Student: The target is ribonuclease VapC from Acidimicrobiales: MAGLIVVDASALIAYLDAEDTHHDDAMPSLIAVDRFVVHPVTLAEVLVHPVRRGTEMDVRNTLTTIGLHESPMTIDPVSLARLRVETGLKMPDTLVLATAIWHDAAVLAFDARLRAAAASRGLLAGSI
The starting nanobody, numbered sequentially along its chain, is: EVQLVESGGGLVQAGGSLRLSCVASGITSLPLTMAWYRQPPGNERDWVATIKGGMTYYADSVKGRFTVSRDNAKNTLYLQMNSLEPEDTATYYCWDGSRRIWGQGTLVTVSS

Predicted structure:
């Protein structure tokens, strides 16, 4: 792994919410790397609640400040569907895994099924 | 080849101070993000402190007692540890957040 990390929505949400049960795990993991990558669709998922509250630009700026970069990956629907069939993941997690495969990057996530799918491909980020 | 070598560990009495160093070799400048972690005996590695550009972050357990800093001219990351407690006993590891590599560790033992 070339040091690049792809992050799922729940890890970003946990970072952003100090009362999230995973905040104390997410915060050090995200601030300990220069940059991490999120697909624009995964970022949109993170921004739904901020948009409802009018805080979406502040949230996006916060994430950019700690090293968020948006993936340029275009979605190939057939490839994504095949990956979902192979892994049994829900579509949002399938996209995270597809993004990691495209970048040859490690996945940072808390969900056990996504972590297992990434691990089986040698793409699971370690404890950081 | 980039390597991180920690030093400055040892035996210290509770209430004492210790300064750890991490020298990065094989590079001309330290990366933007560097961190200290520690692994207490028989336990998992815990985050201690991060320095990222001009920003510093600390675990609650060390806040106010530990200070992370860097000397770019020497390619060296420091951890100043004050008011040490027996619970601070661990192997301390340097972390390069750009390359995602670890140092070899330096043992700190705090006795009562």
């Amino acid at each position: 792994m070339a040091g690049l990390i792809v992050v799922d929505a729940s890890a970003l949400i946990a970072y952003l919410d100090a009362e999230d049960t995973h905040h104390d795990d997410a915060m050090p993991s995200l601030i300990a790397v220069d940059r991490f990558v999120v697909h624009p669709v995964t970022l949109a998922e993170v921004l739904v609640h901020p948009v409802r509250r009018g805080t979406e630009m502040d949230v996006r700026n916060t994430l950019t400040t700690i090293g968020l970069h948006e993936s340029p990956m275009t979605i190939d629907p057939v490839s994504l569907a095949r990956l979902r069939v192979e892994t049994g993941l829900k579509m949002p997690d399938t996209l995270v895994l597809a993004t990691a495969i495209w970048h040859d990057a490690a996945v940072l996530a808390f969900d056990a099924r996504l972590r297992a799918a990434a691990a089986s491909r040698g793409l699971l980020a370690g404890s950081i | 080849e980039v390597q991180l070598v920690e030093s400055g560990g040892g035996l210290v009495q509770a209430g004492g101070s210790l300064r750890l160093s991490c020298v990065a070799s094989g590079i001309t400048s330290l990366p933007l993000t560097m961190a200290w972690y520690r692994q207490p005996p028989g336990n998992e590695r815990d985050w201690v402190a991060t320095i990222k550009g001009g920003m510093t972050y600390y675990a609650d357990s060390v806040k106010g007692r530990f200070t992370v800093s860097r000397d770019n001219a020497k390619n060296t990351l420091y951890l100043q540890m004050n008011s040490l407690e027996p619970e601070d006993t661990a192997t301390y590891y340097c972390w390069d957040g750009s390359r995602r590599i670890w140092g070899q560790g330096t043992l700190v033992t705090v006795s009562s």

Tutor: All structures and binding outcomes here are computed predictions, with no assay behind them.

Student: Might the T50K variant be expected to bind the target more poorly?

Tutor: Yes, much poorer binding is expected. The binder's T50, in CDR2, rests against I31 on a target helix. With lysine, no reliable complex emerges, perhaps because a long, charged side chain fits badly against that hydrophobic residue.

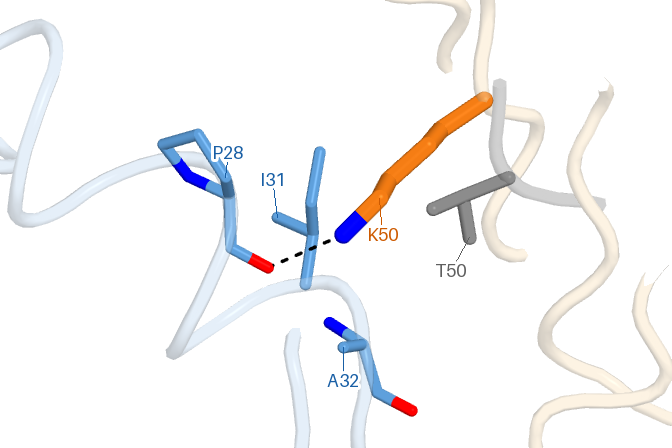
T50K near target P28, I31 and A32, with the old side chain gray, the new one orange and target residues blue. These views use one predicted model apiece and draw its polar contacts as dashes; the text counts only contacts that most of the models share.

Student: Could you help me understand how R100S affects recognition of the target?

Tutor: Predicted recognition suffers greatly, and the binding mode becomes uncertain. R100, in CDR3, lies against the target's G3, I5 and V33. Arginine's hydrocarbon stem probably covers this nonpolar patch, which serine is too short to do.

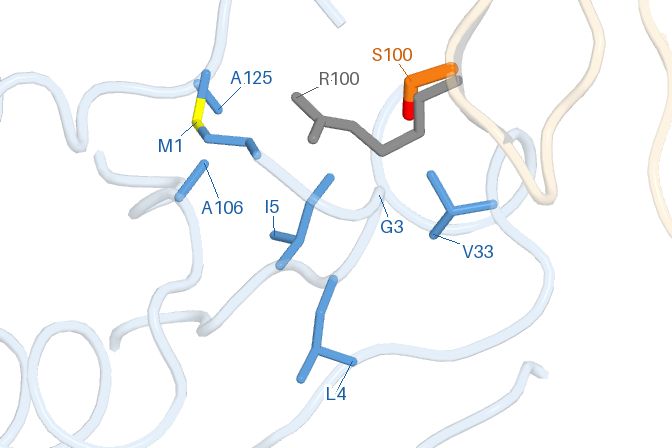
R100S overlaid on the reference pose, near target G3, I5 and V33.

Student: Tell me whether T50Q leaves binding better or worse than the reference.

Tutor: Far worse, by prediction, with no dependable placement on the target. Glutamine is uncharged, so charge alone is unlikely to explain the lysine result. Both may be too long for the space beside target I31.

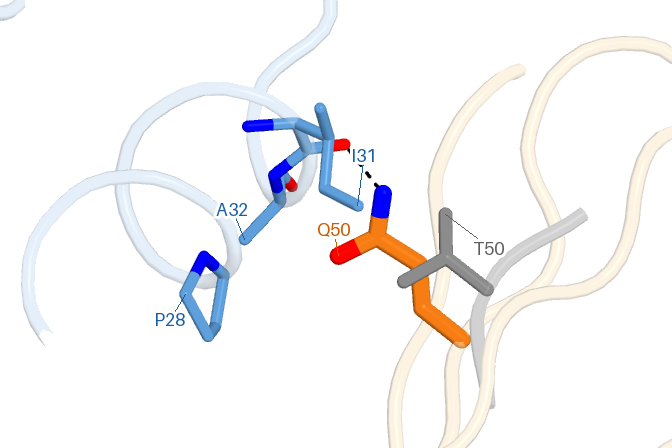
T50Q near target P28, I31 and A32.

Student: Indicate whether T33F/G97N raises, lowers or preserves binding.

Tutor: It sharply lowers predicted binding. The binder's T33, in CDR1, touches target A32, V33 and D34 and hydrogen-bonds to D34, while G97 in CDR3 bonds to D34 backbone to backbone. The variant finds no convincing fit. Added bulk may crowd this target loop, but the two mutations' effects cannot be separated.

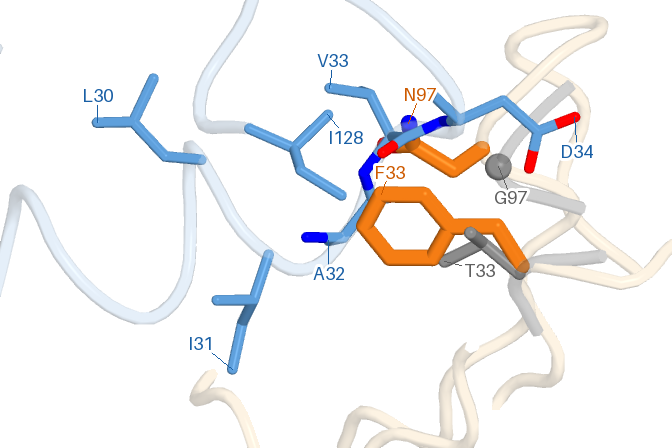
T33F/G97N overlaid on the reference pose, near target A32, V33 and D34.

Student: Might T50W be expected to weaken binding?

Tutor: Yes, severely, and the model cannot settle on a complex. Tryptophan could in principle pack well against target I31, so this suggests that size matters more here than polarity.

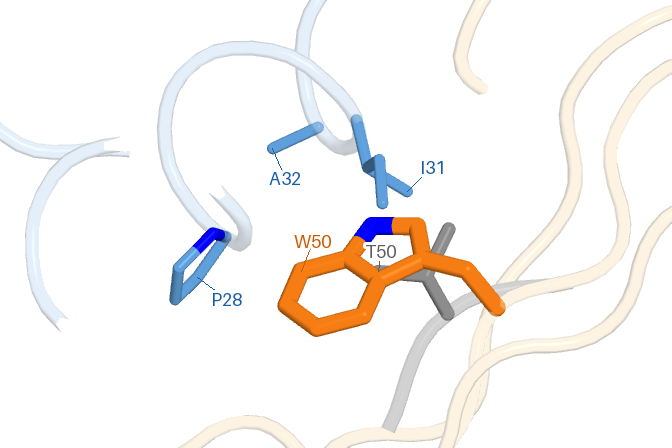
T50W near target P28, I31 and A32.

Student: I wonder what R100E does to recognition.

Tutor: Recognition is predicted to suffer badly, with no trustworthy pose. Glutamate has a shorter stem than arginine and would probably bring its charge close to the target's nonpolar I5 and V33.

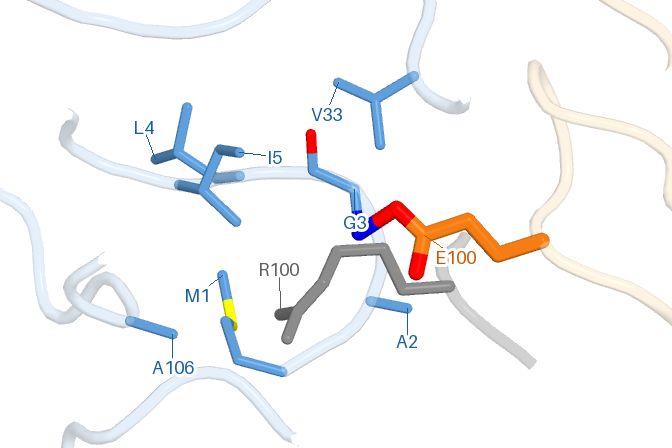
R100E near target G3, I5 and V33.

Student: Does G97D bind better or worse than the reference?

Tutor: Worse, in the prediction, and its position on the target is unresolved. Glycine lets the binder's backbone approach target D34 closely. Aspartate may obstruct that hydrogen bond, and it also puts one negative charge near another.

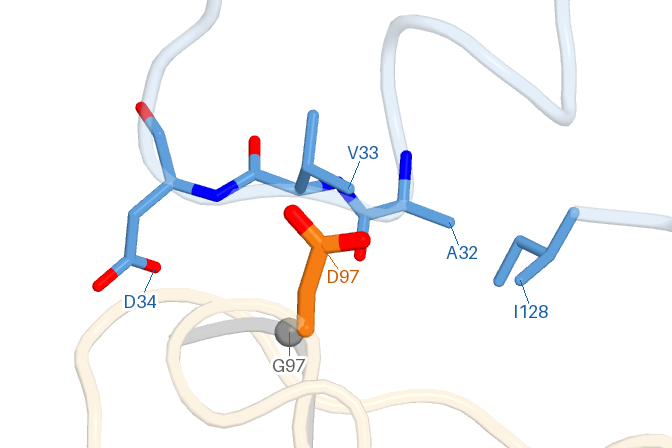
G97D overlaid on the reference pose, near target V33 and D34.

Student: Does R99N raise, lower or preserve binding?

Tutor: It roughly preserves predicted binding. R99, in CDR3, has no consistent contact with the target, and asparagine only grazes target M1. The binder's R100 loses its contact with target V33, at no evident cost. The starting design remains the reference.

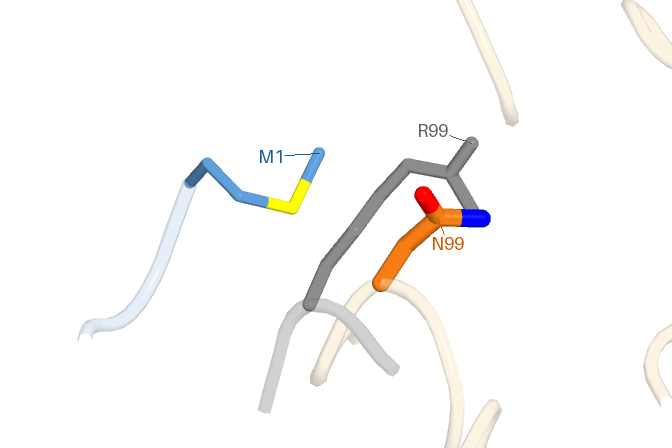
R99N near target M1.

Student: Might G97R be expected to bind more poorly?

Tutor: Yes, far more poorly, with no credible modelled complex. A positive charge looks attractive beside target D34, but both charges have now lost ground here. The likelier issue is room for a side chain where the backbones meet.

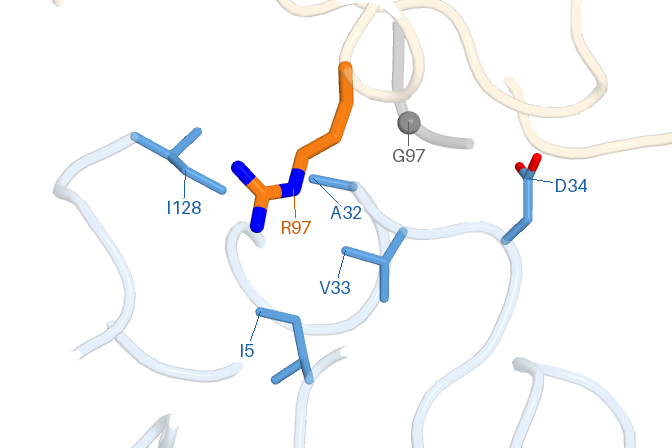
G97R near target V33 and D34.

Student: Help me understand the effect of Y57W on recognition.

Tutor: Predicted recognition improves. Both tyrosine and tryptophan at this CDR2 position sit against target I31, and the broader ring may cover it better. Elsewhere, the binder's L32 gains contact with target D34 and its M55 with target T65, while its T33 stops packing against D34. This variant becomes the reference.

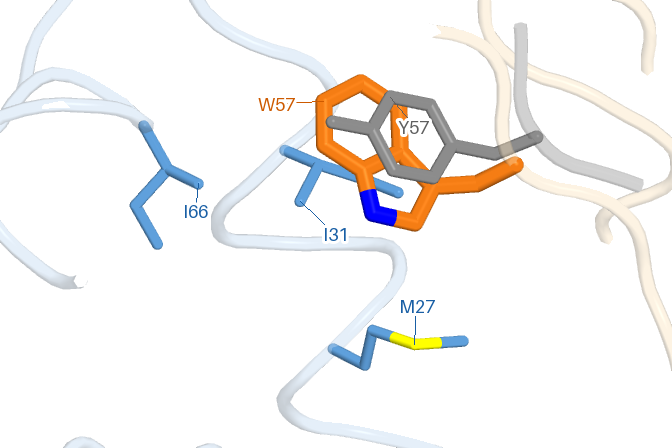
Y57W near target M27, I31 and I66.

Student: Tell me whether T33A/S98Q binds better or worse than that reference.

Tutor: Better, according to the prediction. Alanine gives up threonine's side-chain hydrogen bond to target D34 but keeps the backbone bond and the packing on target A32 and V33. In CDR3, Q98 rests against D34 where serine hydrogen-bonded to it.

The binder's L32 also gains a backbone bond to D34, its W95 meets target A32, and its K52 trades contact with target I31 for D34. A closer fit around the loop may outweigh the lost bonds, though neither mutation can be credited alone. Both are carried forward.

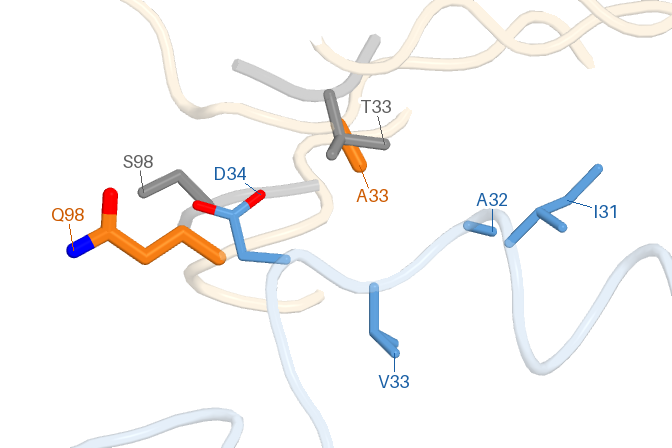
T33A/S98Q near target A32, V33 and D34.

Student: Indicate whether L32N/T50Y raises, lowers or preserves binding.

Tutor: It lowers predicted binding greatly, leaving no well-defined complex. In the reference, the binder's L32, in CDR1, packs and bonds against target D34, and T50 touches target I31. Tyrosine fits the pattern of large residues faring poorly at 50, so we learn little about L32N itself.

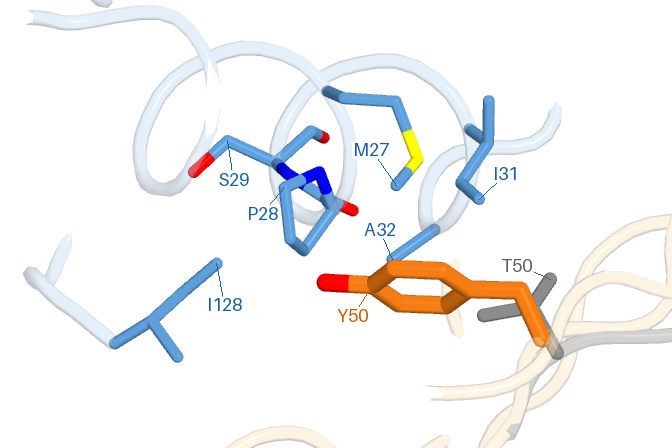
T50Y overlaid on the reference pose, near target P28, I31 and A32.

Student: Might M55G be expected to weaken binding?

Tutor: No, binding should be similar. Glycine loses this CDR2 methionine's contact with target T65. Meanwhile the binder's K52 reaches target I31, W57 reaches target M27, and Q98 gains a backbone bond to D34. These may compensate, or the T65 contact may matter little. The reference keeps M55.

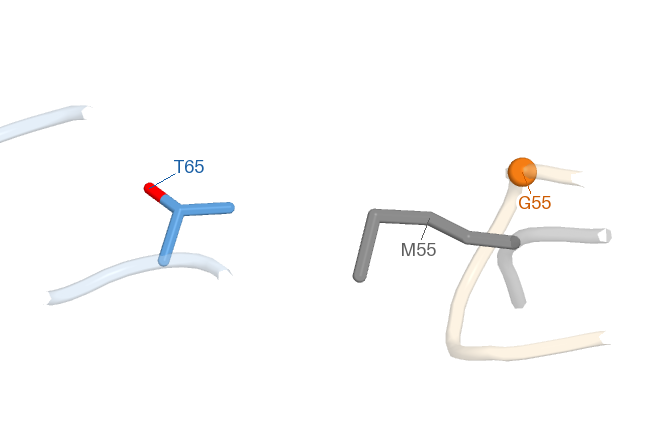
M55G near target T65.

Student: I wonder how R100F affects recognition.

Tutor: Predicted recognition improves greatly. Phenylalanine keeps arginine's contacts with target G3, I5 and V33 and adds L4, on the same strand as I5. The binder's K52 also gains target I31, and its W57 gains M27. Alongside serine and glutamate, this suggests the patch rewards broad nonpolar coverage and needs no positive charge. This is the new reference.

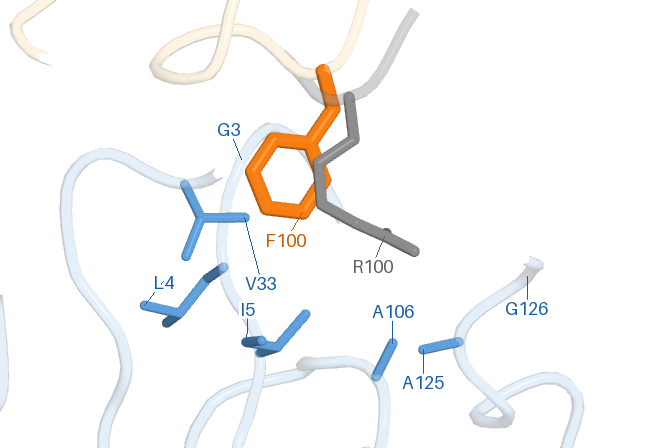
R100F near target G3, L4, I5 and V33.

Student: Is G97M better or worse than this reference?

Tutor: Far worse, as modelled, with no reliable docking. Methionine is flexible and uncharged, which strengthens the inference that a side chain here disturbs the backbone pairing with target D34.

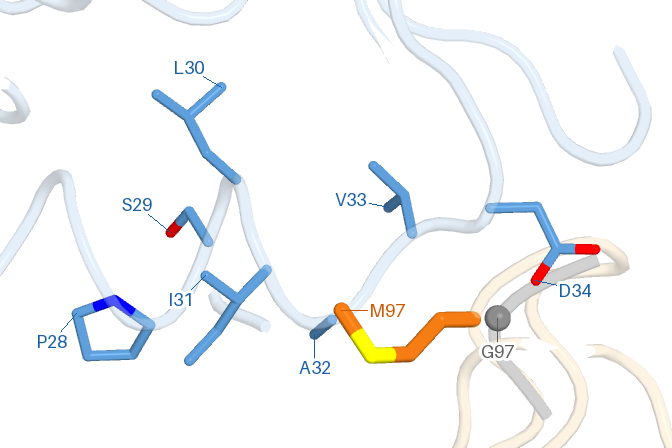
G97M overlaid on the reference pose, near target A32, V33 and D34.

Student: On this reference, does G97R raise, lower or preserve binding?

Tutor: It again lowers predicted binding sharply and leaves the pose uncertain. The gains elsewhere apparently cannot offset replacing the glycine that pairs with target D34.

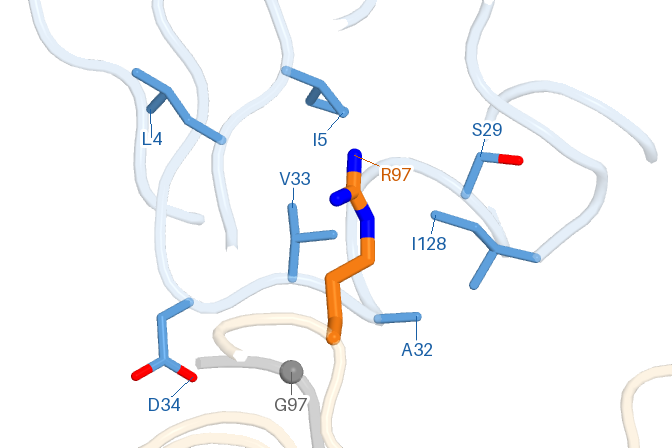
G97R overlaid on the reference pose, near target V33 and D34.

Student: Which design comes out best overall?

Tutor: The one carrying T33A/Y57W/S98Q/R100F, which has a confidently modelled interface and is predicted to bind far better than the start: EVQLVESGGGLVQAGGSLRLSCVASGITSLPLAMAWYRQPPGNERDWVATIKGGMTWYADSVKGRFTVSRDNAKNTLYLQMNSLEPEDTATYYCWDGQRFIWGQGTLVTVSS

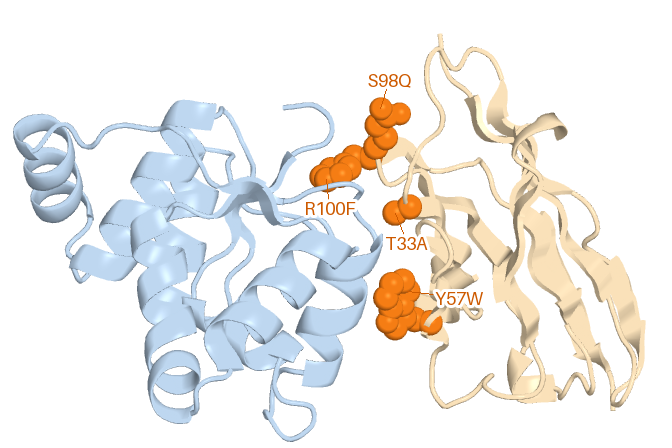
The whole final complex, with the target pale blue, the binder pale orange and side chains that differ from the start as orange spheres.

Student: What does this target want from a binder?

Tutor: The predictions favor aromatic side chains on its nonpolar patches: phenylalanine at binder position 100 over target G3, L4, I5 and V33, and tryptophan at 57 over target M27 and I31. They also favor a close approach to target D34, with backbone hydrogen bonds from the binder's L32, A33 and G97, and Q98 packed alongside.

Several binder residues support this interface without having been varied. W47 covers target M27, P28 and I31, K52 bonds to the backbone of target L30, V33 and I66, and Y37 and W95 meet target I128. Binder positions 55 and 99 appear more forgiving.

The predictions argue against replacing glycine at 97, putting anything long or bulky in place of T50, or using a short polar or acidic side chain at 100.